Scientist: The target is an RNA-binding S4 domain-containing protein from Raineyella: MQSTSGPRTPGQDPQDTPPGAADDPISSAADEQTIKLGQFLKWANLAESGAEARELVQGGYVRVDGEVETRRGRHLHVGQQVTLAYPGEDEITVVVEDL

The starting nanobody, numbered sequentially along the chain, is: QVQLQESGGGLVMTGGSLRLSCAVSGRTRAVQASAWFRQAPGKEREFVSGMWYLDDSTYSADSVKDRFTISRDKTKNTVYLQMNSLKPEDTAVYYCAASRVHIGNRRPRLEDMHYWGQGTQVTVSS

Folding the sequences together gives this model.
Amino acid sequence: MQSTSGPRTPGQDPQDTPPGAADDPISSAADEQTIKLGQFLKWANLAESGAEARELVQGGYVRVDGEVETRRGRHLHVGQQVTLAYPGEDEITVVVEDL
Amino acid sequence: QVQLQESGGGLVMTGGSLRLSCAVSGRTRAVQASAWFRQAPGKEREFVSGMWYLDDSTYSADSVKDRFTISRDKTKNTVYLQMNSLKPEDTAVYYCAASRVHIGNRRPRLEDMHYWGQGTQVTVSS
């Protein structure tokens, strides 16, 4: 089970990458902890339930990095911005943190 | 809409203590962070202390970090600033502010704030 992102101390140091590598090494981004959008909305208190999270996402009220996302299974990565834009209310944005 | 109402300001002697309160009302789910700022006459508004709600992380300006503590009572939707060992240079109007954005991993900044209270005067006399 992927751990939910918990609030943690700031992100990792940039890796020293050798300049000019001919083949891009396989990034360890596949090992980065991720959380699905629907789970994130509940964890961040933007949705009170799984049913509300589904309605918000499938209704088009949620953006990831400024683009509407309708798949509640969308994986989120550290540093992405999740915005809840419910009609008639001020937008709420949460930046995805480590862990 | 979110409304913020400060209370607890006043006149206090050097070395004394005050606790400021900031009652948060309205659409409280929108609030992702709170902070206290202050402004003395002739100076720019400056950060005092702040917290991100999601992880309860707190930050304070170096000039106050040993003396001031921000805290929150979720059941009362109230944010506090406990101010101890007050000095004349702490004299200012103190503003409660709140943000609709959670960033984390750094102090809340003035430009992160979306809602502001009216301010409460704190005066520290010799």

Colleague: All structures here, and all gains or losses in binding, are computed rather than measured.

Scientist: Binder Leu54 in CDR2 packs against target Trp43 and Ala44. His102 in CDR3 pairs backbones with target Thr93 and Val95, touches Val94 and hydrogen-bonds to Glu97. Leu54 to Ile with His102 to Tyr: keep, cut or indifferent?

Colleague: Cut; predicted binding worsens sharply. No reliable pose emerges, and neither substitution can be blamed individually.

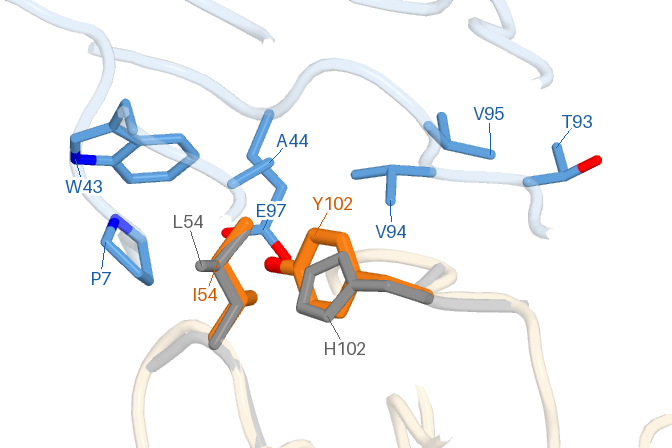
Leu54 to Ile and His102 to Tyr, overlaid on the parent pose near target Trp43 and Val94, with old side chains gray, new ones orange and target residues blue. These views use one predicted model apiece and draw its polar contacts as dashes; only those that persist from model to model count as bonds in the text.

Scientist: Binder Val101 in CDR3 rests on target Thr93. Would Val101 to Leu lose grip?

Colleague: Yes, its predicted grip loosens greatly, with no dependable pose. Valine's beta-branching may favor the extended backbone that pairs with the target's strand.

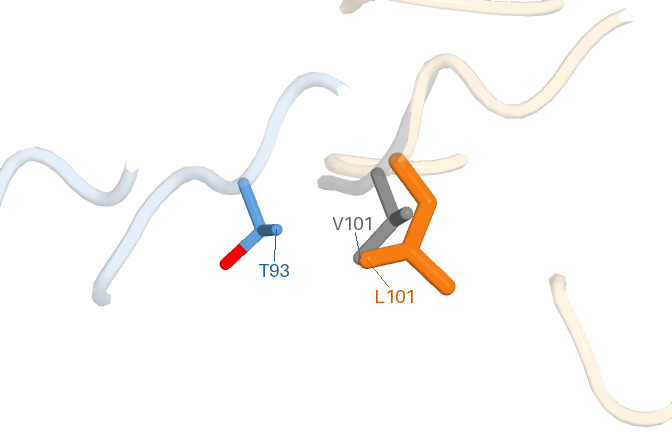
Val101 to Leu beside target Thr93.

Scientist: Binder Arg100 in CDR3 lies against target Asp90, hydrogen-bonds to Glu91's backbone and pairs backbones with Thr93. Is Arg100 to Lys an improvement?

Colleague: No, a large predicted step backward, without a convincing pose. Charge alone seems insufficient; arginine's broad, hydrogen-bonding tip may matter.

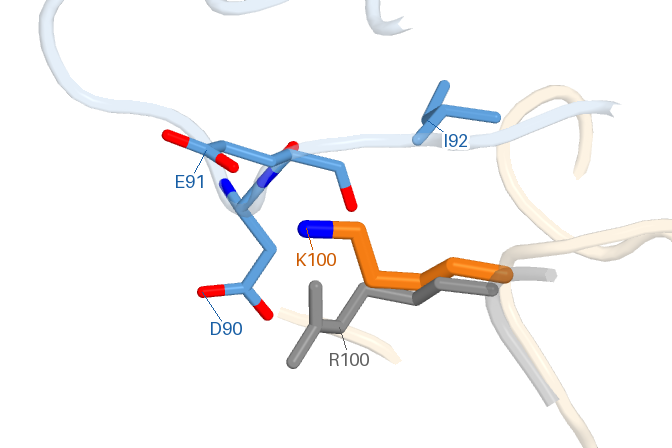
Arg100 to Lys, overlaid on the parent pose near target Asp90 and Glu91.

Scientist: Binder Gln32 in CDR1 touches target Ile92. Should Gln32 to Thr, with Arg100 to Tyr beside target Asp90, keep, gain or lose binding?

Colleague: It is likely to lose a great deal, and the pose is uncertain. Removing a positive charge from that acidic loop could contribute.

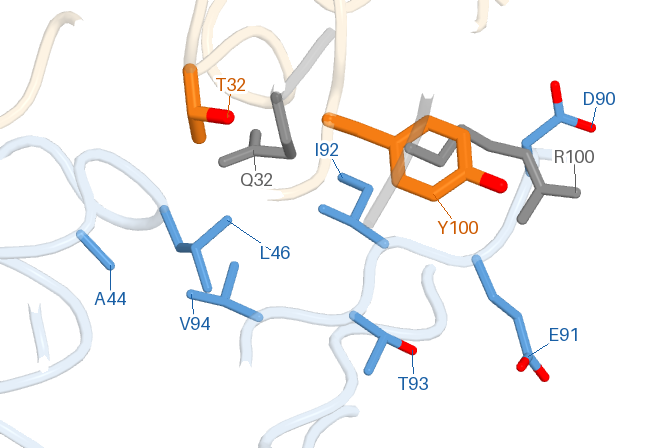
Gln32 to Thr and Arg100 to Tyr near target Asp90, Glu91 and Ile92.

Scientist: Binder Asp55 in CDR2 sits near target Glu97, also negative. Would Asp55 to Asn outcompete the parent sequence?

Colleague: Plausibly yes; it is predicted to bind better and becomes the parent sequence. Asn55 touches and hydrogen-bonds to Glu97. Replacing repulsion with a donor apparently outweighs two losses: binder Arg27's hydrogen bond to target Asp90's backbone, and binder Arg29's salt bridge with target Glu52.

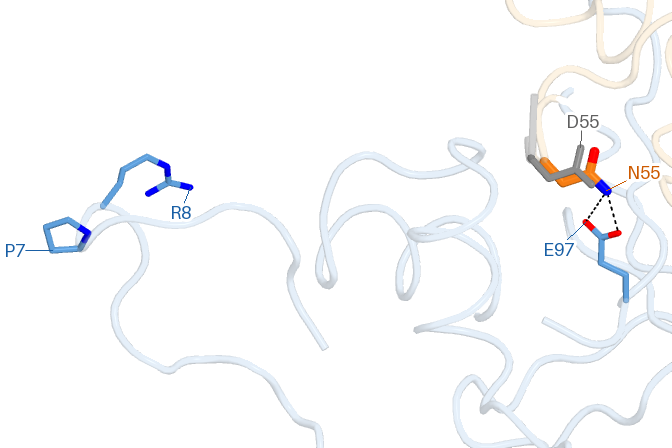
Asp55 to Asn beside target Glu97.

Scientist: Binder Arg27 in CDR1 touches target Glu89, Leu54 touches target Ala44, and Arg100 meets target Asp90. Claim: Arg27 to Ile, Leu54 to Glu and Arg100 to Leu make a better binder. Agree?

Colleague: Disagree; predicted binding is far worse, with no trustworthy pose. Losing two positive charges and adding a negative one probably suits this acidic surface poorly.

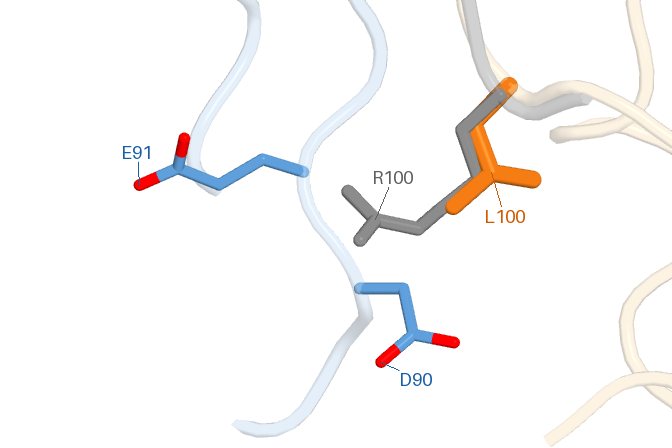
Arg100 to Leu, overlaid on the parent pose near target Asp90 and Glu91.

Scientist: Binder Asn55 hydrogen-bonds to target Glu97, which Gly104 in CDR3 only grazes. Your call on Asn55 to Asp with Gly104 to Ser?

Colleague: Cut; predicted binding falls steeply. The nanobody docks differently, with Ser104 hydrogen-bonding to target Glu91 and Asp55 making no lasting contact. Restored repulsion may contribute.

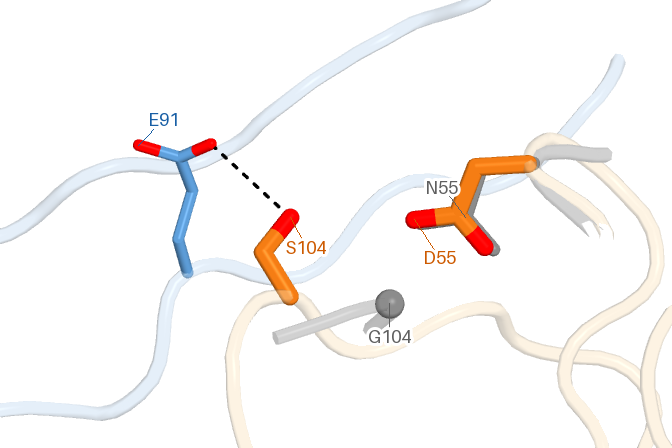
Asn55 to Asp and Gly104 to Ser, with the old binder overlaid on the new pose and target Glu91 drawn.

Scientist: Binder Ala30 in CDR1 rests on target Ile92. Would Ala30 to Ser, with Gly104 to Ser near target Glu97, loosen the grip?

Colleague: Yes, greatly, in the prediction. Ser30 still touches Ile92. Ser104 hydrogen-bonds to Glu97 while binder Asn55 loses that partner, so they may compete.

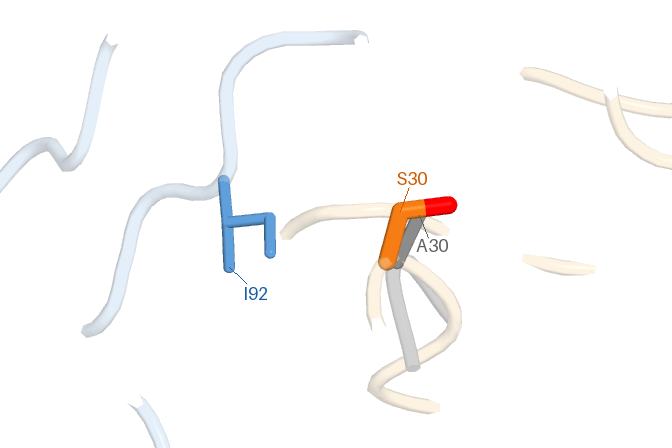
Ala30 to Ser beside target Ile92.

Scientist: Binder Val101 still leans on target Thr93. With Asn55 present, is Val101 to Leu an improvement?

Colleague: No, a predicted step backward. Leucine now touches Thr93 but adds no partner, again suggesting valine suits this stretch better.

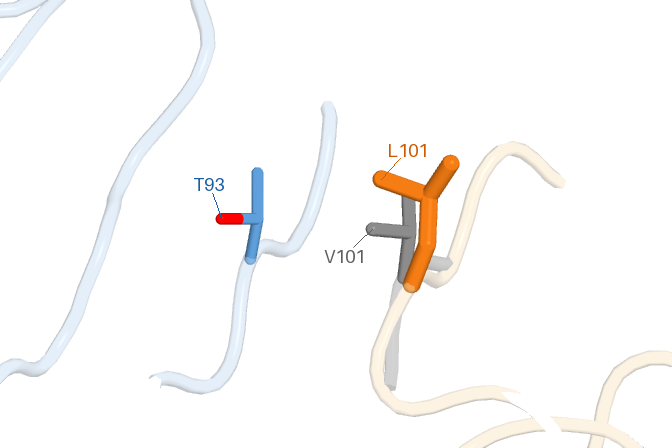
Val101 to Leu next to target Thr93.

Scientist: Binder Ile103 in CDR3 brushes target Val95 and Glu97. Is Ile103 to Lys expected to keep, gain or lose binding?

Colleague: Likely to lose heavily. Lysine only skims those residues and target Gln81, forming no salt bridge, and binder Asn55 stops packing against Glu97. Contacts appear elsewhere, including binder Arg29's bridge to target Glu52, so the size of the loss is unexplained.

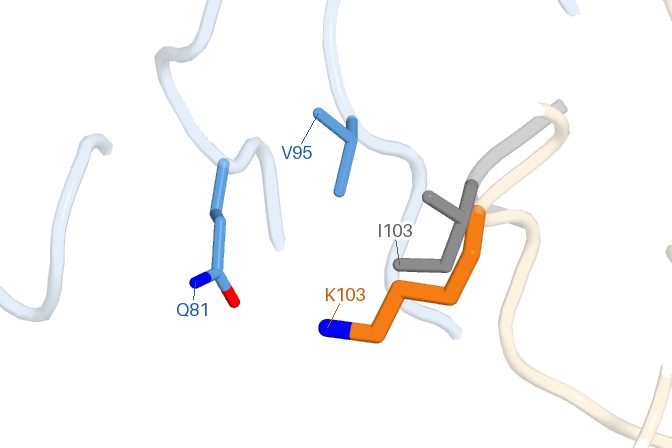
Ile103 to Lys near target Gln81 and Val95.

Scientist: Binder Ala30 touches target Ile92, and His102 lies along target Thr93 to Glu97. Would Ala30 to Tyr with His102 to Met outcompete the parent sequence?

Colleague: No, it is predicted to lose badly, lacking a credible pose. Tyrosine may crowd Ile92, and methionine cannot donate histidine's hydrogen bond to Glu97.

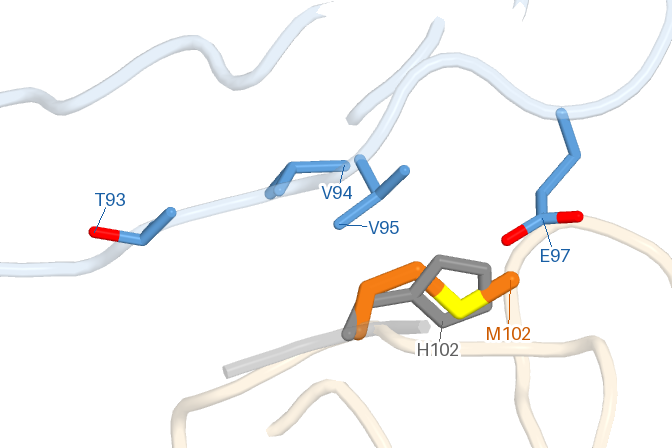
His102 to Met beside target Thr93, Val94, Val95 and Glu97.

Scientist: Binder Asn55 bonds to target Glu97, Arg100 meets target Asp90, and Ile103 brushes target Val95. Claim: Asn55 to Gln, Arg100 to Glu and Ile103 to Pro bind better together. Agree?

Colleague: Disagree; predicted binding is much worse and the pose unresolved. Glutamate could repel the acidic loop, or proline could distort the neighboring backbone pairing.

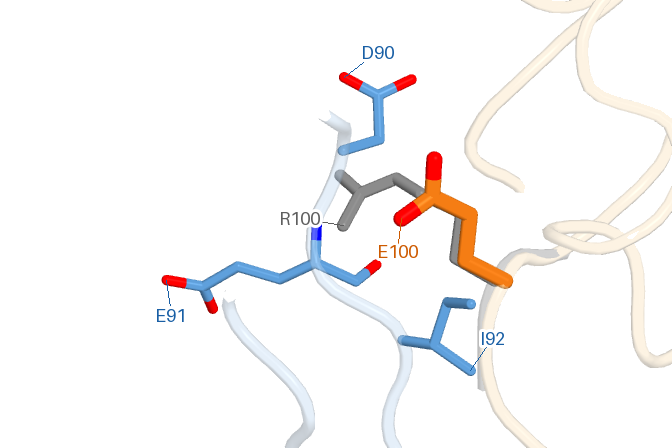
Arg100 to Glu, overlaid on the parent pose near target Asp90 and Glu91.

Scientist: Binder Arg29 in CDR1 lightly touches target Asn45, Leu46, Leu84 and Ile92; Gly104 grazes target Glu97. Arg29 to Val with Gly104 to Asn: keep or cut?

Colleague: Cut; predicted binding drops sharply, with no reliable pose. Such light contacts explain little, though glycine's flexibility may matter.

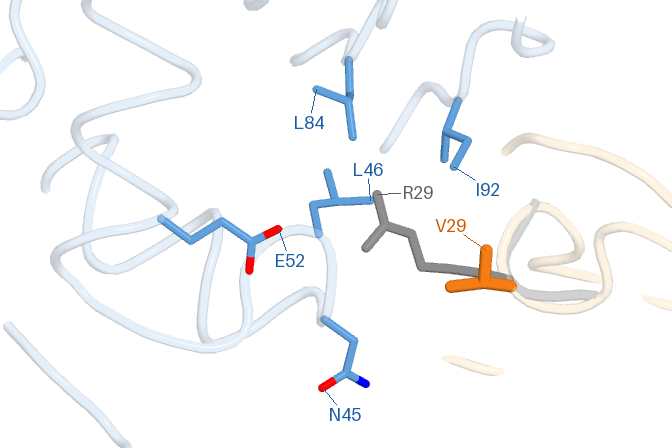
Arg29 to Val, overlaid on the parent pose near target Asn45, Leu46 and Ile92.

Scientist: Would binder Ala30 to Phe, where alanine touches target Ile92, lose grip?

Colleague: Yes, the modelled grip loosens greatly. The ring reaches target Leu46 and Leu84 as well as Ile92, and binder Arg29 forms salt bridges with target Glu48 and Glu52. But the pose shifts, suggesting that the bulk displaces the nanobody.

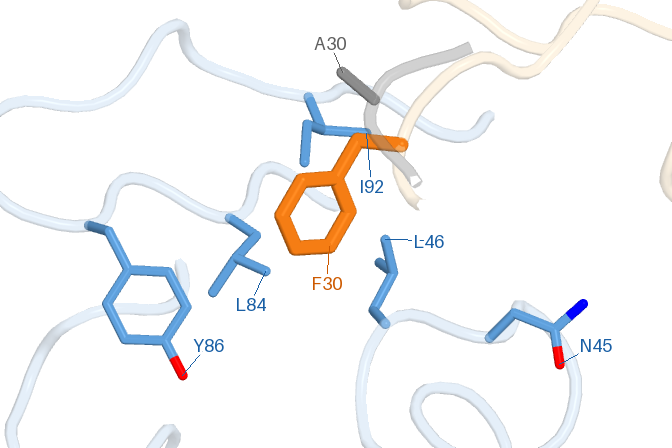
Ala30 to Phe near target Leu46, Leu84 and Ile92, with the old binder overlaid on the new pose.

Scientist: Binder Leu54 touches target Ala44, while Asn55 and His102 both bond to target Glu97. Are Leu54 to Ile, Asn55 to Thr and His102 to Tyr together an improvement?

Colleague: Yes, a predicted improvement, and the new parent sequence. Ile54 contacts target Trp43, Ala44 and Val94, while Thr55 only grazes Trp43 and Glu97. Tyr102 preserves histidine's contacts and adds Trp43. Ile54 and Tyr102 fared badly alongside Asp55, so a neutral residue there seems important.

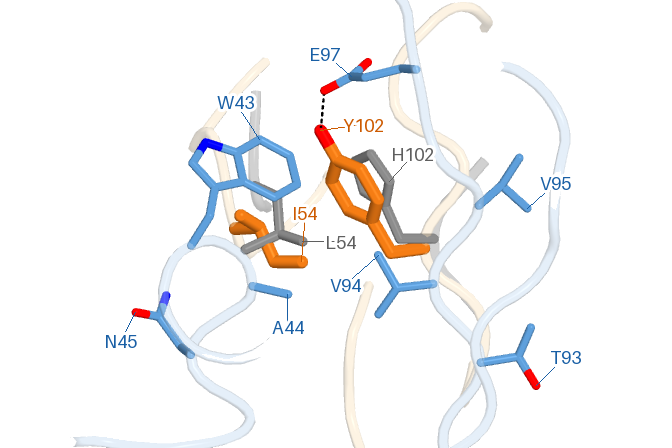
Leu54 to Ile and His102 to Tyr near target Trp43, Ala44 and Val94.

Scientist: Binder Ile54 now sits against target Trp43, Ala44 and Val94. Should Ile54 to Leu keep, gain or lose binding?

Colleague: It is likely to lose binding. Leucine touches the same residues, and binder Arg27 even gains a salt bridge with target Glu89, though it loses a bond to Gly88's backbone. The contacts give no clear explanation.

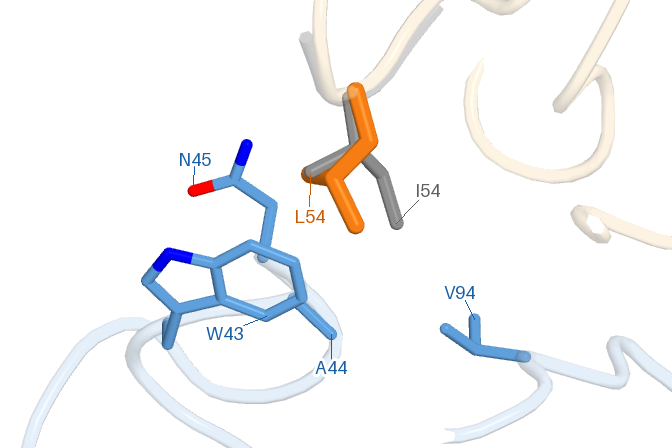
Ile54 to Leu near target Trp43, Ala44 and Val94.

Scientist: Would Ile54 to Leu on that same patch, plus Thr55 to Asn where threonine grazes target Trp43 and Glu97, outcompete the parent sequence?

Colleague: Plausibly yes; predicted binding improves, and this becomes the parent sequence. Leu54 keeps the packing, Asn55 hydrogen-bonds to Glu97, and binder Arg27 engages target Glu89 and Asp90. Leucine alone was worse, so asparagine makes the difference, probably by reaching Glu97 better than threonine.

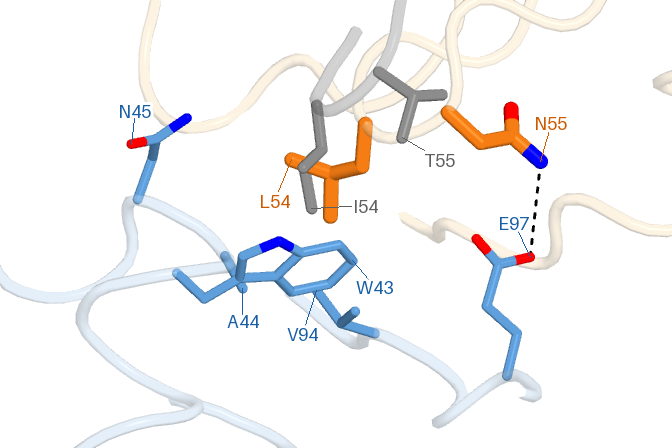
Ile54 to Leu and Thr55 to Asn near target Trp43, Val94 and Glu97.

Scientist: Binder Arg100 contacts target Asp90, Glu91 and Thr93, while Val101 now just brushes Thr93. Claim: Arg100 to His with Val101 to Ile binds better. Agree?

Colleague: Disagree; predicted binding is far worse. His100 keeps the hydrogen bonds and packs against Glu91, but loses Asp90; Ile101 adds nothing. Histidine, shorter and mostly neutral, may suit the acidic loop less well.

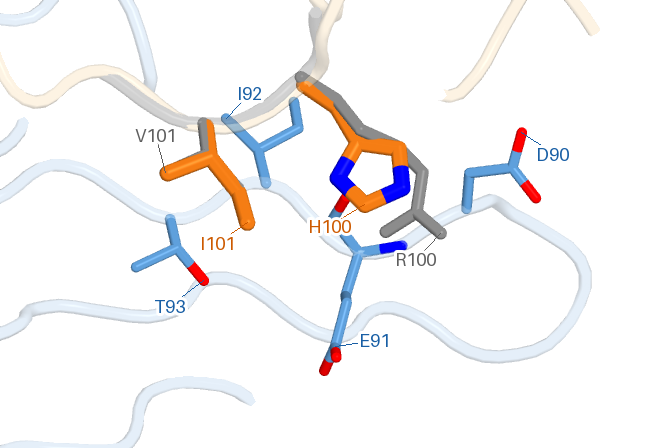
Arg100 to His and Val101 to Ile near target Asp90, Glu91 and Thr93.

Scientist: Which design comes out best?

Colleague: The one differing from the start by Asp55 to Asn and His102 to Tyr. It is predicted to bind far better, with a confidently modelled interface: QVQLQESGGGLVMTGGSLRLSCAVSGRTRAVQASAWFRQAPGKEREFVSGMWYLNDSTYSADSVKDRFTISRDKTKNTVYLQMNSLKPEDTAVYYCAASRVYIGNRRPRLEDMHYWGQGTQVTVSS

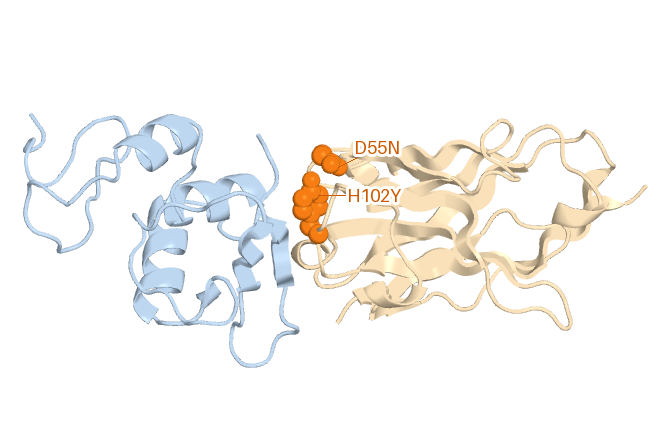
The final complex, with the target pale blue, the binder pale orange and the changed side chains as orange spheres.

Scientist: What does this target want from a binder?

Colleague: The predictions favor CDR3 backbone pairing with target Thr93 and Val95, using binder Arg100, Val101 rather than leucine, and Tyr102, which also covers target Val94 and bonds to Glu97. They favor a neutral donor, Asn55, facing Glu97, and hydrophobic leucine or isoleucine at binder position 54 against target Trp43 and Ala44.

In the modelled interface, binder Arg27 and Arg29 bridge to target Glu89 and Glu52, Ala30 and Gln32 rest on target Ile92, and Tyr115 bonds to target Asp90.

The predictions disfavor negative charge at binder position 55, bulk at 30, lysine at 103 and replacing Arg100, even with lysine. Variants replacing Gly104 also fared poorly, though always with another substitution present.